# Stepwise mutations in a minibinder against an HTH hxlR-type domain-containing protein

The target is an HTH hxlR-type domain-containing protein.

Target sequence: MKTINRLPGLPIKRTLAVLSGRWKGVILHVLLDGPQRTCDLEKRIVGVSQKVLIEQLRALEEHGMVSRQPSARDRQGIEYLLTPLGESLRPILELLIEWGVHHAMELDEADRLLPCEAVVRDRIIRSENENA

Starting binder sequence: SILADLAKTLREVKENPNVSPELKKEVKRVLEKMMVIALKYSRLIFYPGPENMDEDQRKIEAKDERKTRNDPEYKKLRKELKKLLKEVKKADKQ

The predicted pose of the binder on its target:
Amino acid sequence: MKTINRLPGLPIKRTLAVLSGRWKGVILHVLLDGPQRTCDLEKRIVGVSQKVLIEQLRALEEHGMVSRQPSARDRQGIEYLLTPLGESLRPILELLIEWGVHHAMELDEADRLLPCEAVVRDRIIRSENENA
Amino acid sequence: SILADLAKTLREVKENPNVSPELKKEVKRVLEKMMVIALKYSRLIFYPGPENMDEDQRKIEAKDERKTRNDPEYKKLRKELKKLLKEVKKADKQ
């Protein structure tokens, strides 16, 4: 849509605005592994379109979380990586994962948290619940 | 996968009528911590299923699982889980 020129003044809202949206949190999580090209991110985040991915990366770049660099592996390629500010989110992202797992465990929904909905979906078919 | 195995274990213990509520609670606590560690290392956000995963995605998963298995806290929790699962087996024989 439009560049967010101003982040909210209340710190919790500022953090949530930086992380908001369907994809920004997962993009940041994947970039904890180091620089990635858009095609690499697409392989790791199945279901995101390239246009949406680039839009999300630009939003993260505008808030200082990621930057671009030339890819050493590909003459025309660009890699995205966390800035030092983006890297400082690592403990926050890890706490979000921890709380998300705890929340799901308390609601008996751990099976819905597993990475890759295809694996979770197979288990949700529910025929295994009747085997014992 | 590590996460699939942990989820299977959780379900099997949860649904086992011979296991005390206290033992179920301890298994759940340990599995929760192990799942957190595995998810902190996971960089393959959407798993398309074994038959749809290409070679690159399998390499990513394998790398993530090696990091998880080598995590010192994960190793400690795996030993604790093994002890708890022996108690689960004893309850089944009762």
């Amino acid at each position: 849509m439009k560049t967010i020129n101003r982040l909210p003044g209340l710190p919790i809202k500022r953090t949530l605005a930086v992380l908001s949206g369907r994809w920004k949190g997962v993009i940041l999580h994947v970039l904890l592994d180091g620089p990635q090209r858009t095609c690499d991110l697409e392989k790791r985040i199945v279901g995101v379109s390239q246009k949406v991915l680039i839009e999300q990366l630009r939003a993260l770049e505008e808030h200082g979380m990621v930057s671009r660099q030339p890819s050493a592996r590909d003459r025309q390629g660009i890699e995205y990586l966390l800035t030092p500010l983006g890297e400082s989110l690592r403990p926050i992202l890890e706490l979000l994962i921890e709380w998300g797992v705890h929340h799901a465990m308390e609601l008996d929904e751990a099976d819905r948290l597993l990475p890759c909905e295809a694996v979770v979906r197979d288990r949700i078919i529910r025929s295994e619940n009747e085997n014992a | 996968s590590i996460l699939a195995d942990l989820a299977k274990t959780l379900r099997e213990v949860k649904e086992n009528p011979n296991v005390s509520p206290e033992l179920k609670k301890e298994v759940k606590r340990v599995l929760e911590k192990m799942m957190v560690i595995a998810l902190k290392y996971s960089r393959l956000i959407f798993y398309p299923g074994p038959e749809n995963m290409d070679e690159d995605q399998r390499k990513i998963e394998a790398k993530d699982e090696r990091k998880t298995r080598n995590d010192p806290e994960y190793k400690k929790l795996r030993k604790e889980l093994k002890k708890l699962l022996k108690e689960v087996k004893k309850a089944d024989k009762q």

Structures and outcomes alike are computed, not measured: each effect comes from comparing how a structure prediction model rates the interface before and after a change.

## Step 1: Lys14 to Arg and Glu32 to Asp

This step changes Lys14 in binder helix 1 to Arg and Glu32 in helix 2 to Asp. Together the mutations are predicted to weaken binding, and the baseline stays as it was. Lys14 forms a salt bridge with target Asp108; Arg14 only rests against that residue. Glu32 hydrogen-bonds to target His102 and packs on His102 and Met105, whereas Asp32 keeps only the Met105 contact. The shorter Asp side chain probably reaches His102 less well.

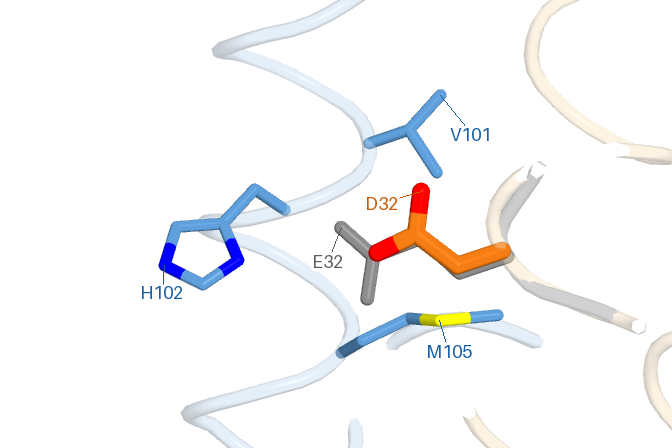
Glu32 to Asp in the binder, with the old side chain in gray, the new one in orange, and target Val101, His102 and Met105 in blue. In every panel, a dashed line is a polar contact in that particular model; some don't hold up in repeat predictions, and the text doesn't count them.

## Step 2: Leu3 to Trp and Leu44 to Glu

Leu3, near the start of helix 1, becomes Trp, and the loop residue Leu44 becomes Glu. The pair is predicted to weaken binding severely, so neither mutation is kept. In the baseline, Leu3 packs on target Leu114 and Pro115, and Leu44 on target Arg44. Neither new side chain can be placed with confidence, so the contacts cannot explain the loss or divide it between the two.

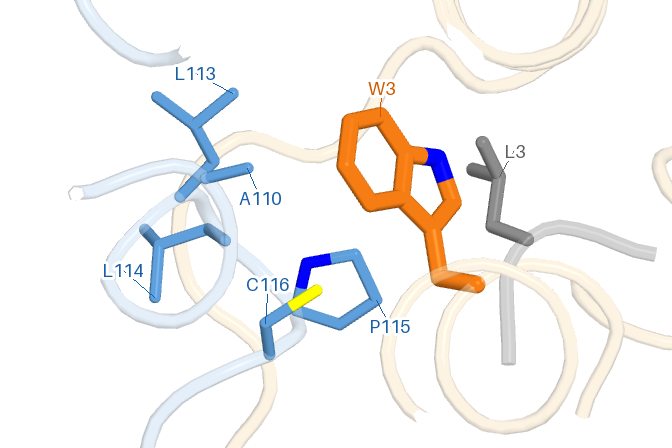
Leu3 to Trp in the binder, beside target Ala110, Leu113, Leu114, Pro115 and Cys116.

## Step 3: Glu32 to Asp and Pro48 to Arg

Glu32 to Asp returns, now with Pro48 to Arg in the loop. This combination is expected to hurt binding, and the baseline is unchanged. Asp32 holds its hydrogen bond to target His102 this time but no longer packs against it, perhaps because Asp is shorter. Pro48 has no steady target contact, and Arg48 only grazes target Cys116. Elsewhere, binder Ile45 loses its packing on target Val30, while Lys14 packs on target Asp108 and Phe46 on target Pro115.

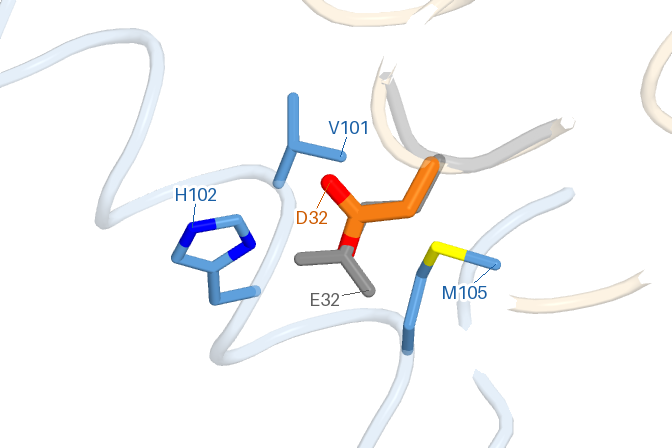
Glu32 to Asp in the binder, here alongside Pro48 to Arg, with target Val101, His102 and Met105.

## Step 4: Lys14 to Ala and Met35 to Ser

Here Lys14 becomes Ala and Met35, in helix 2, becomes Ser. Predicted binding weakens, and the baseline is retained. Ala14 has no steady contact in place of the salt bridge to target Asp108. Met35 packs on target Ala110; Ser35 makes only faint contact with target Val101 and Met105. A likely reason is that one mutation removes a charge and the other a large nonpolar side chain.

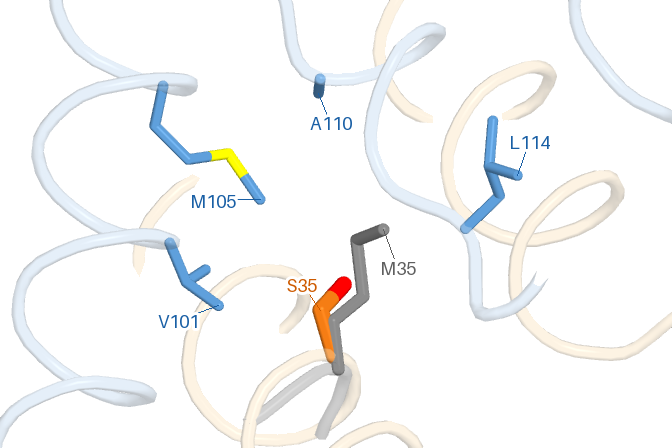
Met35 to Ser in the binder, with target Val101, Met105, Ala110 and Leu114.

## Step 5: Leu44 to Trp and Pro48 to Glu

Two loop residues change: Leu44 to Trp and Pro48 to Glu. The model expects weaker binding, so the baseline stands. Leu44 packs on target Arg44, but Trp44 sits against target Pro115 instead, possibly because its bulk does not suit the original site. Residue 48 lacks a steady contact before and after. The backbone hydrogen bond from binder Ser42 to target His29 also disappears, although Phe46 gains packing on target Trp23.

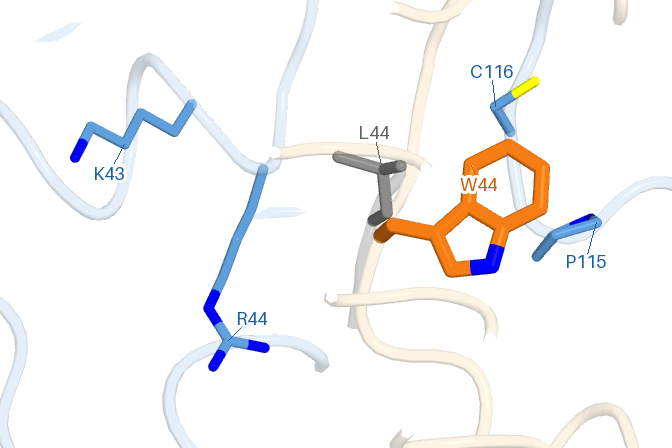
Leu44 to Trp in the binder, with target Lys43, Arg44, Pro115 and Cys116.

## Step 6: Ala4 to Ile and Phe46 to Asn

Ala4 in helix 1 becomes Ile, and Phe46 in the loop becomes Asn. The two are predicted to strengthen binding by a large margin, and both enter the new baseline. Phe46 packs on target Val46. Asn46 keeps that packing and adds a side-chain hydrogen bond to the Val46 backbone, which the nonpolar Phe side chain could not make; this may contribute to the gain. Residue 4 only brushes target Leu114 in either form, so its share is unclear. Leu3 loses its packing on Leu114.

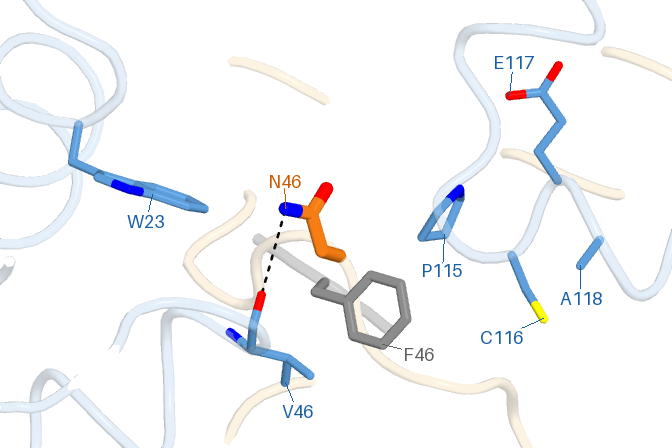
Phe46 to Asn in the binder, with target Trp23, Val46, Pro115, Cys116, Glu117 and Ala118.

## Step 7: Met35 to Tyr and Arg43 to Trp

Met35 changes to Tyr and the loop residue Arg43 to Trp. Binding is expected to suffer greatly, and both mutations are dropped. Arg43 forms a salt bridge with target Asp33 and hydrogen bonds to the side chain and backbone of target His29. Trp43 still packs on His29, Val30 and Asp33 but makes none of those polar contacts, plausibly because it lacks Arg's positive charge. Tyr35 actually gains packing, on target Val101 and Ala110 while keeping Leu113, so contact number alone does not account for the result.

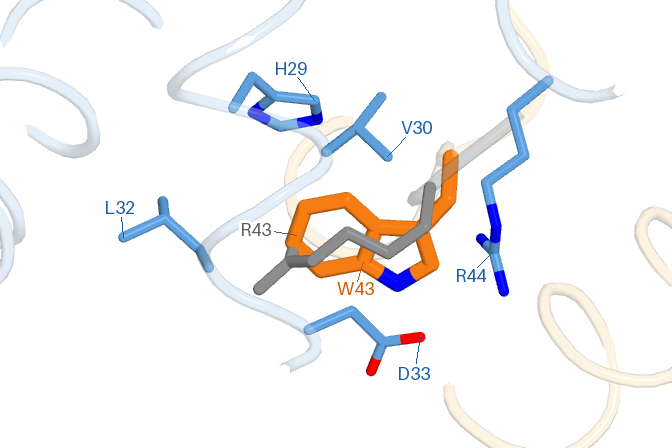
Arg43 to Trp in the binder, with target His29, Val30, Leu32, Asp33 and Arg44.

## Step 8: Ala7 to Val and Leu39 to Phe

Ala7 in helix 1 becomes Val, and Leu39 in helix 2 becomes Phe. This pair is predicted to strengthen binding, and both mutations join the baseline. Val7 keeps Ala7's packing on target Leu114 and adds Asp111. Leu39 touches its neighbors only lightly, while Phe39 packs on target Val101, Leu113 and Leu114. Larger nonpolar side chains probably cover this greasy surface better. Leu3 gives up its contact with target Pro115.

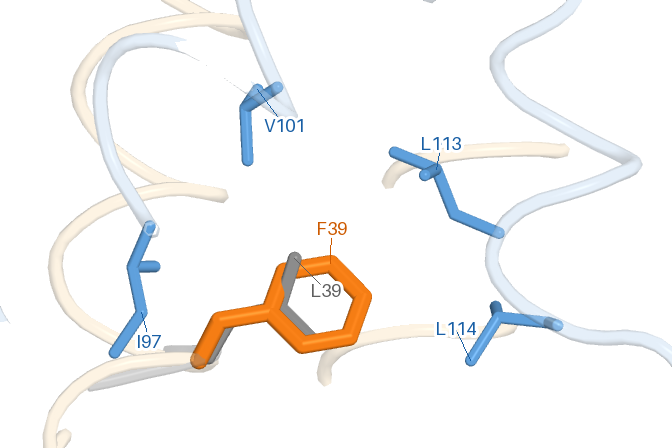
Leu39 to Phe in the binder, with target Ile97, Val101, Leu113 and Leu114.

## Step 9: Leu3 to Arg and Leu44 to Asn

Leu3 becomes Arg and Leu44 becomes Asn. The prediction is weaker binding, leaving the baseline in place. Leu3 packs on target Leu114, which Arg3 barely reaches; Leu44 packs on target Arg44, where Asn44 makes only marginal contact. Polar side chains are likely poorer partners for these packing sites. Packing also disappears between binder Ile4 and target Val119, and between Phe39 and target Val101.

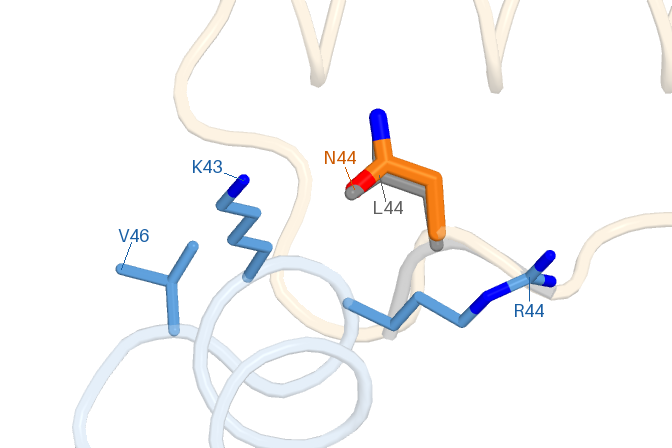
Leu44 to Asn in the binder, with target Lys43, Arg44 and Val46.

## Step 10: Leu3 to Asp and Pro48 to Thr

The mutations are Leu3 to Asp and Pro48 to Thr. They are expected to hurt binding, and the baseline does not change. Asp3 loses the packing on target Leu114, as might be expected of a charged side chain at a nonpolar contact. Thr48 loses Pro48's packing on target Val46. The whole pose also shifts, costing Ile4 and Val7 their packing on target Val119 and Leu114, so the local effects are hard to separate.

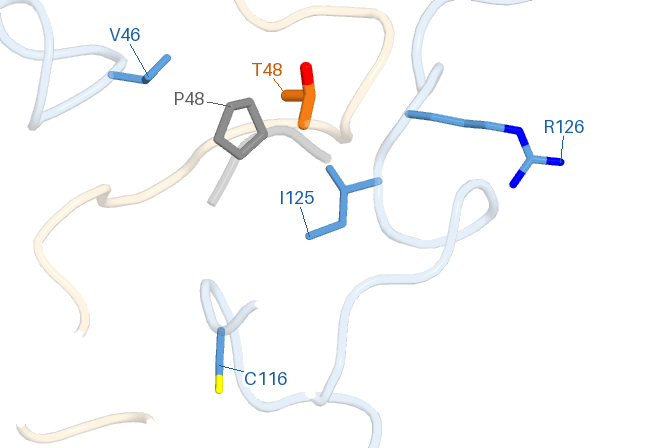
Pro48 to Thr in the binder, with target Val46, Cys116, Ile125 and Arg126.

## Step 11: Lys40 to Tyr and Ile60 to Asp

Lys40 in helix 2 becomes Tyr, and Ile60 in helix 3 becomes Asp. Despite new polar contacts, the pair is predicted to weaken binding and is not adopted. Tyr40 hydrogen-bonds to target Arg90 and keeps packing on Glu94 but loses Ile97. Asp60 exchanges packing on target Arg44 for a salt bridge with it. Binder Arg43 loses its backbone hydrogen bond to Arg44, and Ile45 its packing on target Val30. These losses may outweigh the gains.

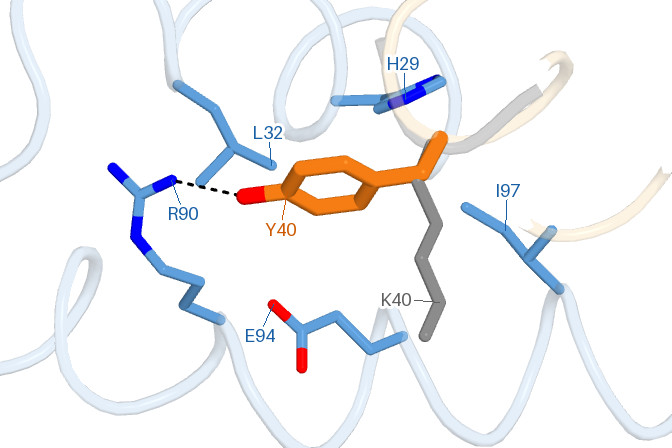
Lys40 to Tyr in the binder, with target His29, Leu32, Arg90, Glu94 and Ile97.

## Step 12: Val36 to Ile and Glu55 to Pro

Val36 in helix 2 becomes Ile, and Glu55 in helix 3 becomes Pro. Predicted binding is essentially unchanged, and the baseline is kept. Ile36 packs on target Glu98 and Val101 just as Val36 does, consistent with two similar nonpolar side chains. Residue 55 has no steady target contact in either form.

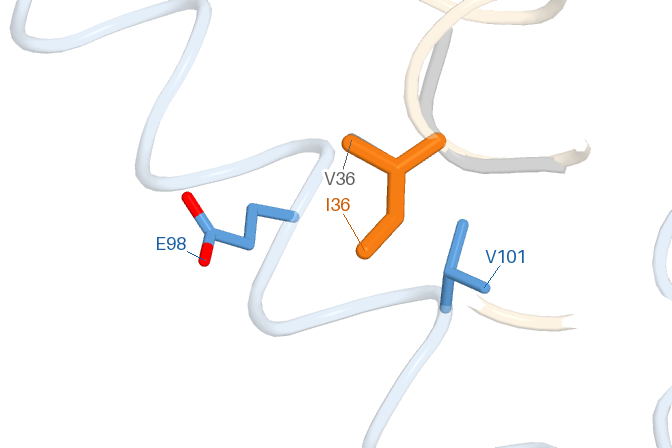
Val36 to Ile in the binder, with target Glu98 and Val101.

## Step 13: Phe39 to Met and Ile60 to Thr

Phe39 becomes Met and Ile60 becomes Thr. Binding is predicted to weaken, so the baseline carries on. Met39 packs only on target Leu113, losing Val101 and Leu114, and Thr60 barely meets target Arg44. Met lacks Phe's aromatic ring and Thr is smaller than Ile, which may explain the thinner packing.

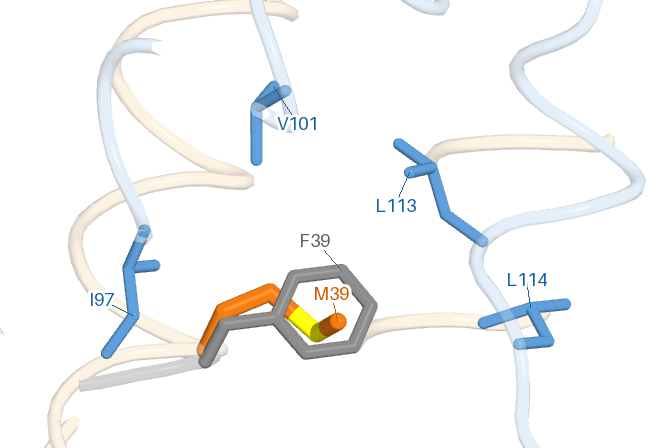
Phe39 to Met in the binder, with target Ile97, Val101, Leu113 and Leu114.

## Step 14: Glu32 to Trp and Asn46 to Lys

Glu32 becomes Trp and Asn46 becomes Lys. The model expects a large loss of binding, and neither mutation is retained. Trp32 packs on target Val101, His102 and Met105 and hydrogen-bonds to the Glu98 backbone, but loses the bond to His102. Lys46 loses both the hydrogen bond to the target Val46 backbone and firm packing there. The longer, charged Lys is probably a poor substitute for Asn, though the two effects cannot be separated.

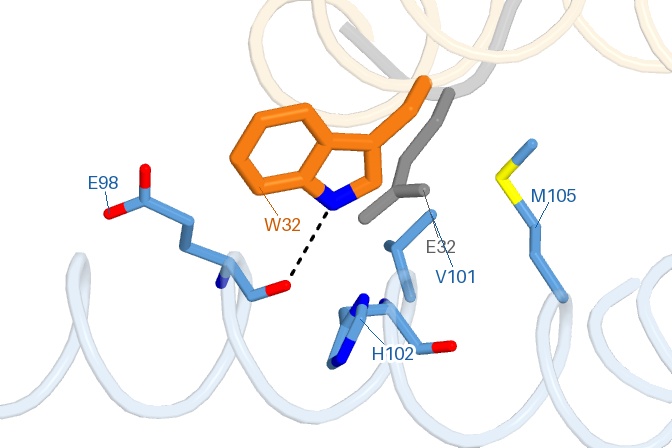
Glu32 to Trp in the binder, with target Glu98, Val101, His102 and Met105.

## Step 15: Glu12 to Tyr and Lys40 to Phe

Glu12 in helix 1 becomes Tyr, and Lys40 becomes Phe. Predicted binding stays about level, and the baseline remains. Phe40 keeps packing on target Glu94 but not Ile97. Residue 12 lacks a steady target contact before and after. The contacts do not show why losing Ile97 carries no visible cost.

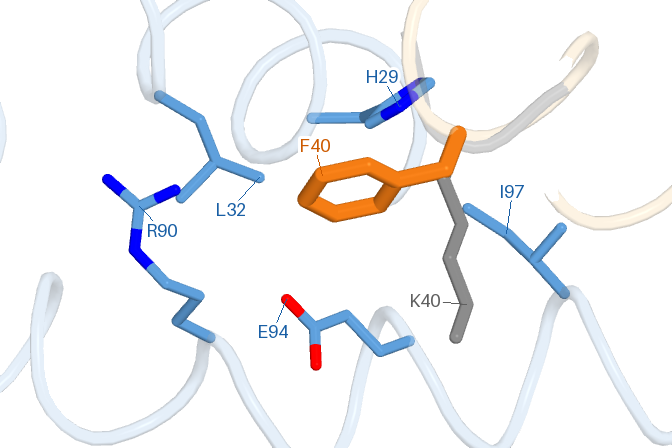
Lys40 to Phe in the binder, with target His29, Leu32, Arg90, Glu94 and Ile97.

## Step 16: Arg11 to Gly and Pro50 to Gly

Arg11 in helix 1 and Pro50 in the loop both become Gly. No real change in binding is predicted, and the baseline is not updated. Gly11 loses the salt bridge to target Asp122, but Arg11 also lies near the like-charged target Arg126, so removing it may relieve some repulsion. Residue 50 has no steady target contact either way.

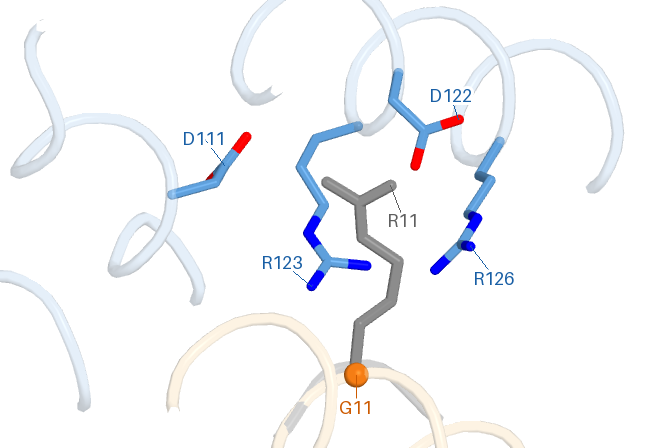
Arg11 to Gly in the binder, with target Asp111, Asp122, Arg123 and Arg126.

## Step 17: Phe39 to Pro and Tyr47 to Phe

Phe39 becomes Pro, and Tyr47 in the loop becomes Phe. Binding is predicted to weaken drastically, and the baseline stands. Phe39 packs on target Val101, Leu113 and Leu114, and Tyr47 on target Cys116, but neither replacement can be placed with confidence. Proline commonly disrupts helices, a plausible cause given that residue 39 lies within one.

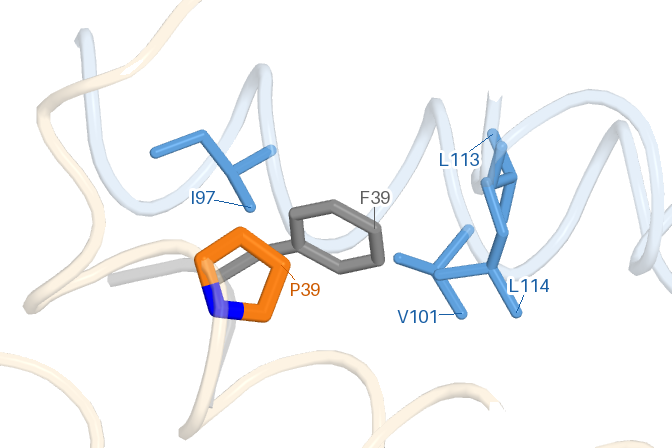
Phe39 to Pro in the binder, with target Ile97, Val101, Leu113 and Leu114.

## The final design

The best design overall is the baseline set in Step 8, carrying Ala4 to Ile, Ala7 to Val, Leu39 to Phe and Phe46 to Asn. It is predicted to bind far more strongly than the starting design.

Final binder sequence: SILIDLVKTLREVKENPNVSPELKKEVKRVLEKMMVIAFKYSRLINYPGPENMDEDQRKIEAKDERKTRNDPEYKKLRKELKKLLKEVKKADKQ

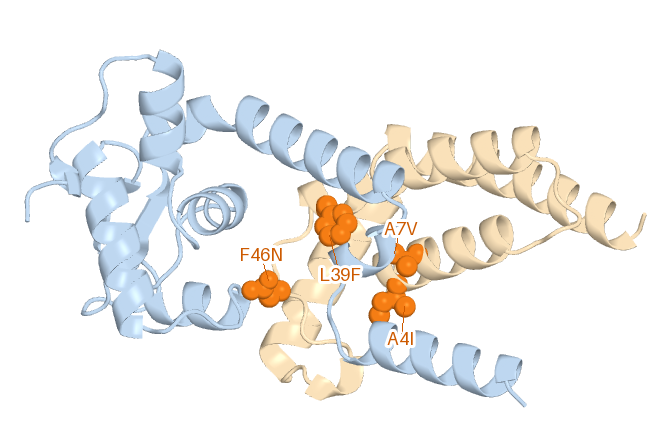
The whole final complex, with the target in pale blue, the binder in pale orange, and the side chains that differ from the start as orange spheres.

## What this target favors in a binder

Mutations were always tested in pairs, so these lessons about single positions are tentative.

The predictions favor nonpolar side chains against target Val101, Leu113 and Leu114. Binder position 39 does best with Phe; Met is weaker and Pro much worse. Val7 supports the same patch, and Leu3 is preferred to Trp, Arg or Asp. Position 36 seems to accept either Val or Ile.

Polar partners matter around it. Glu32 suits target His102 better than Asp or Trp, and Lys14 suits target Asp108 better than Arg or Ala. Arg43 pairs with target Asp33 and His29, and replacing it with Trp accompanies a large loss.

In the loop, Asn46 fits target Val46 better than Phe or Lys, while Leu44 is favored over Glu, Trp or Asn near target Arg44. Ile60, also against Arg44, outperforms Asp and Thr. Positions 11 and 40 look more tolerant, although Tyr40 appeared in a weaker pair.

What to avoid, then, is polar or charged residues at the nonpolar contacts, proline within the helix at position 39, and trading the Arg43 contacts for bulk. New contacts alone are no guarantee: several weaker designs gained some.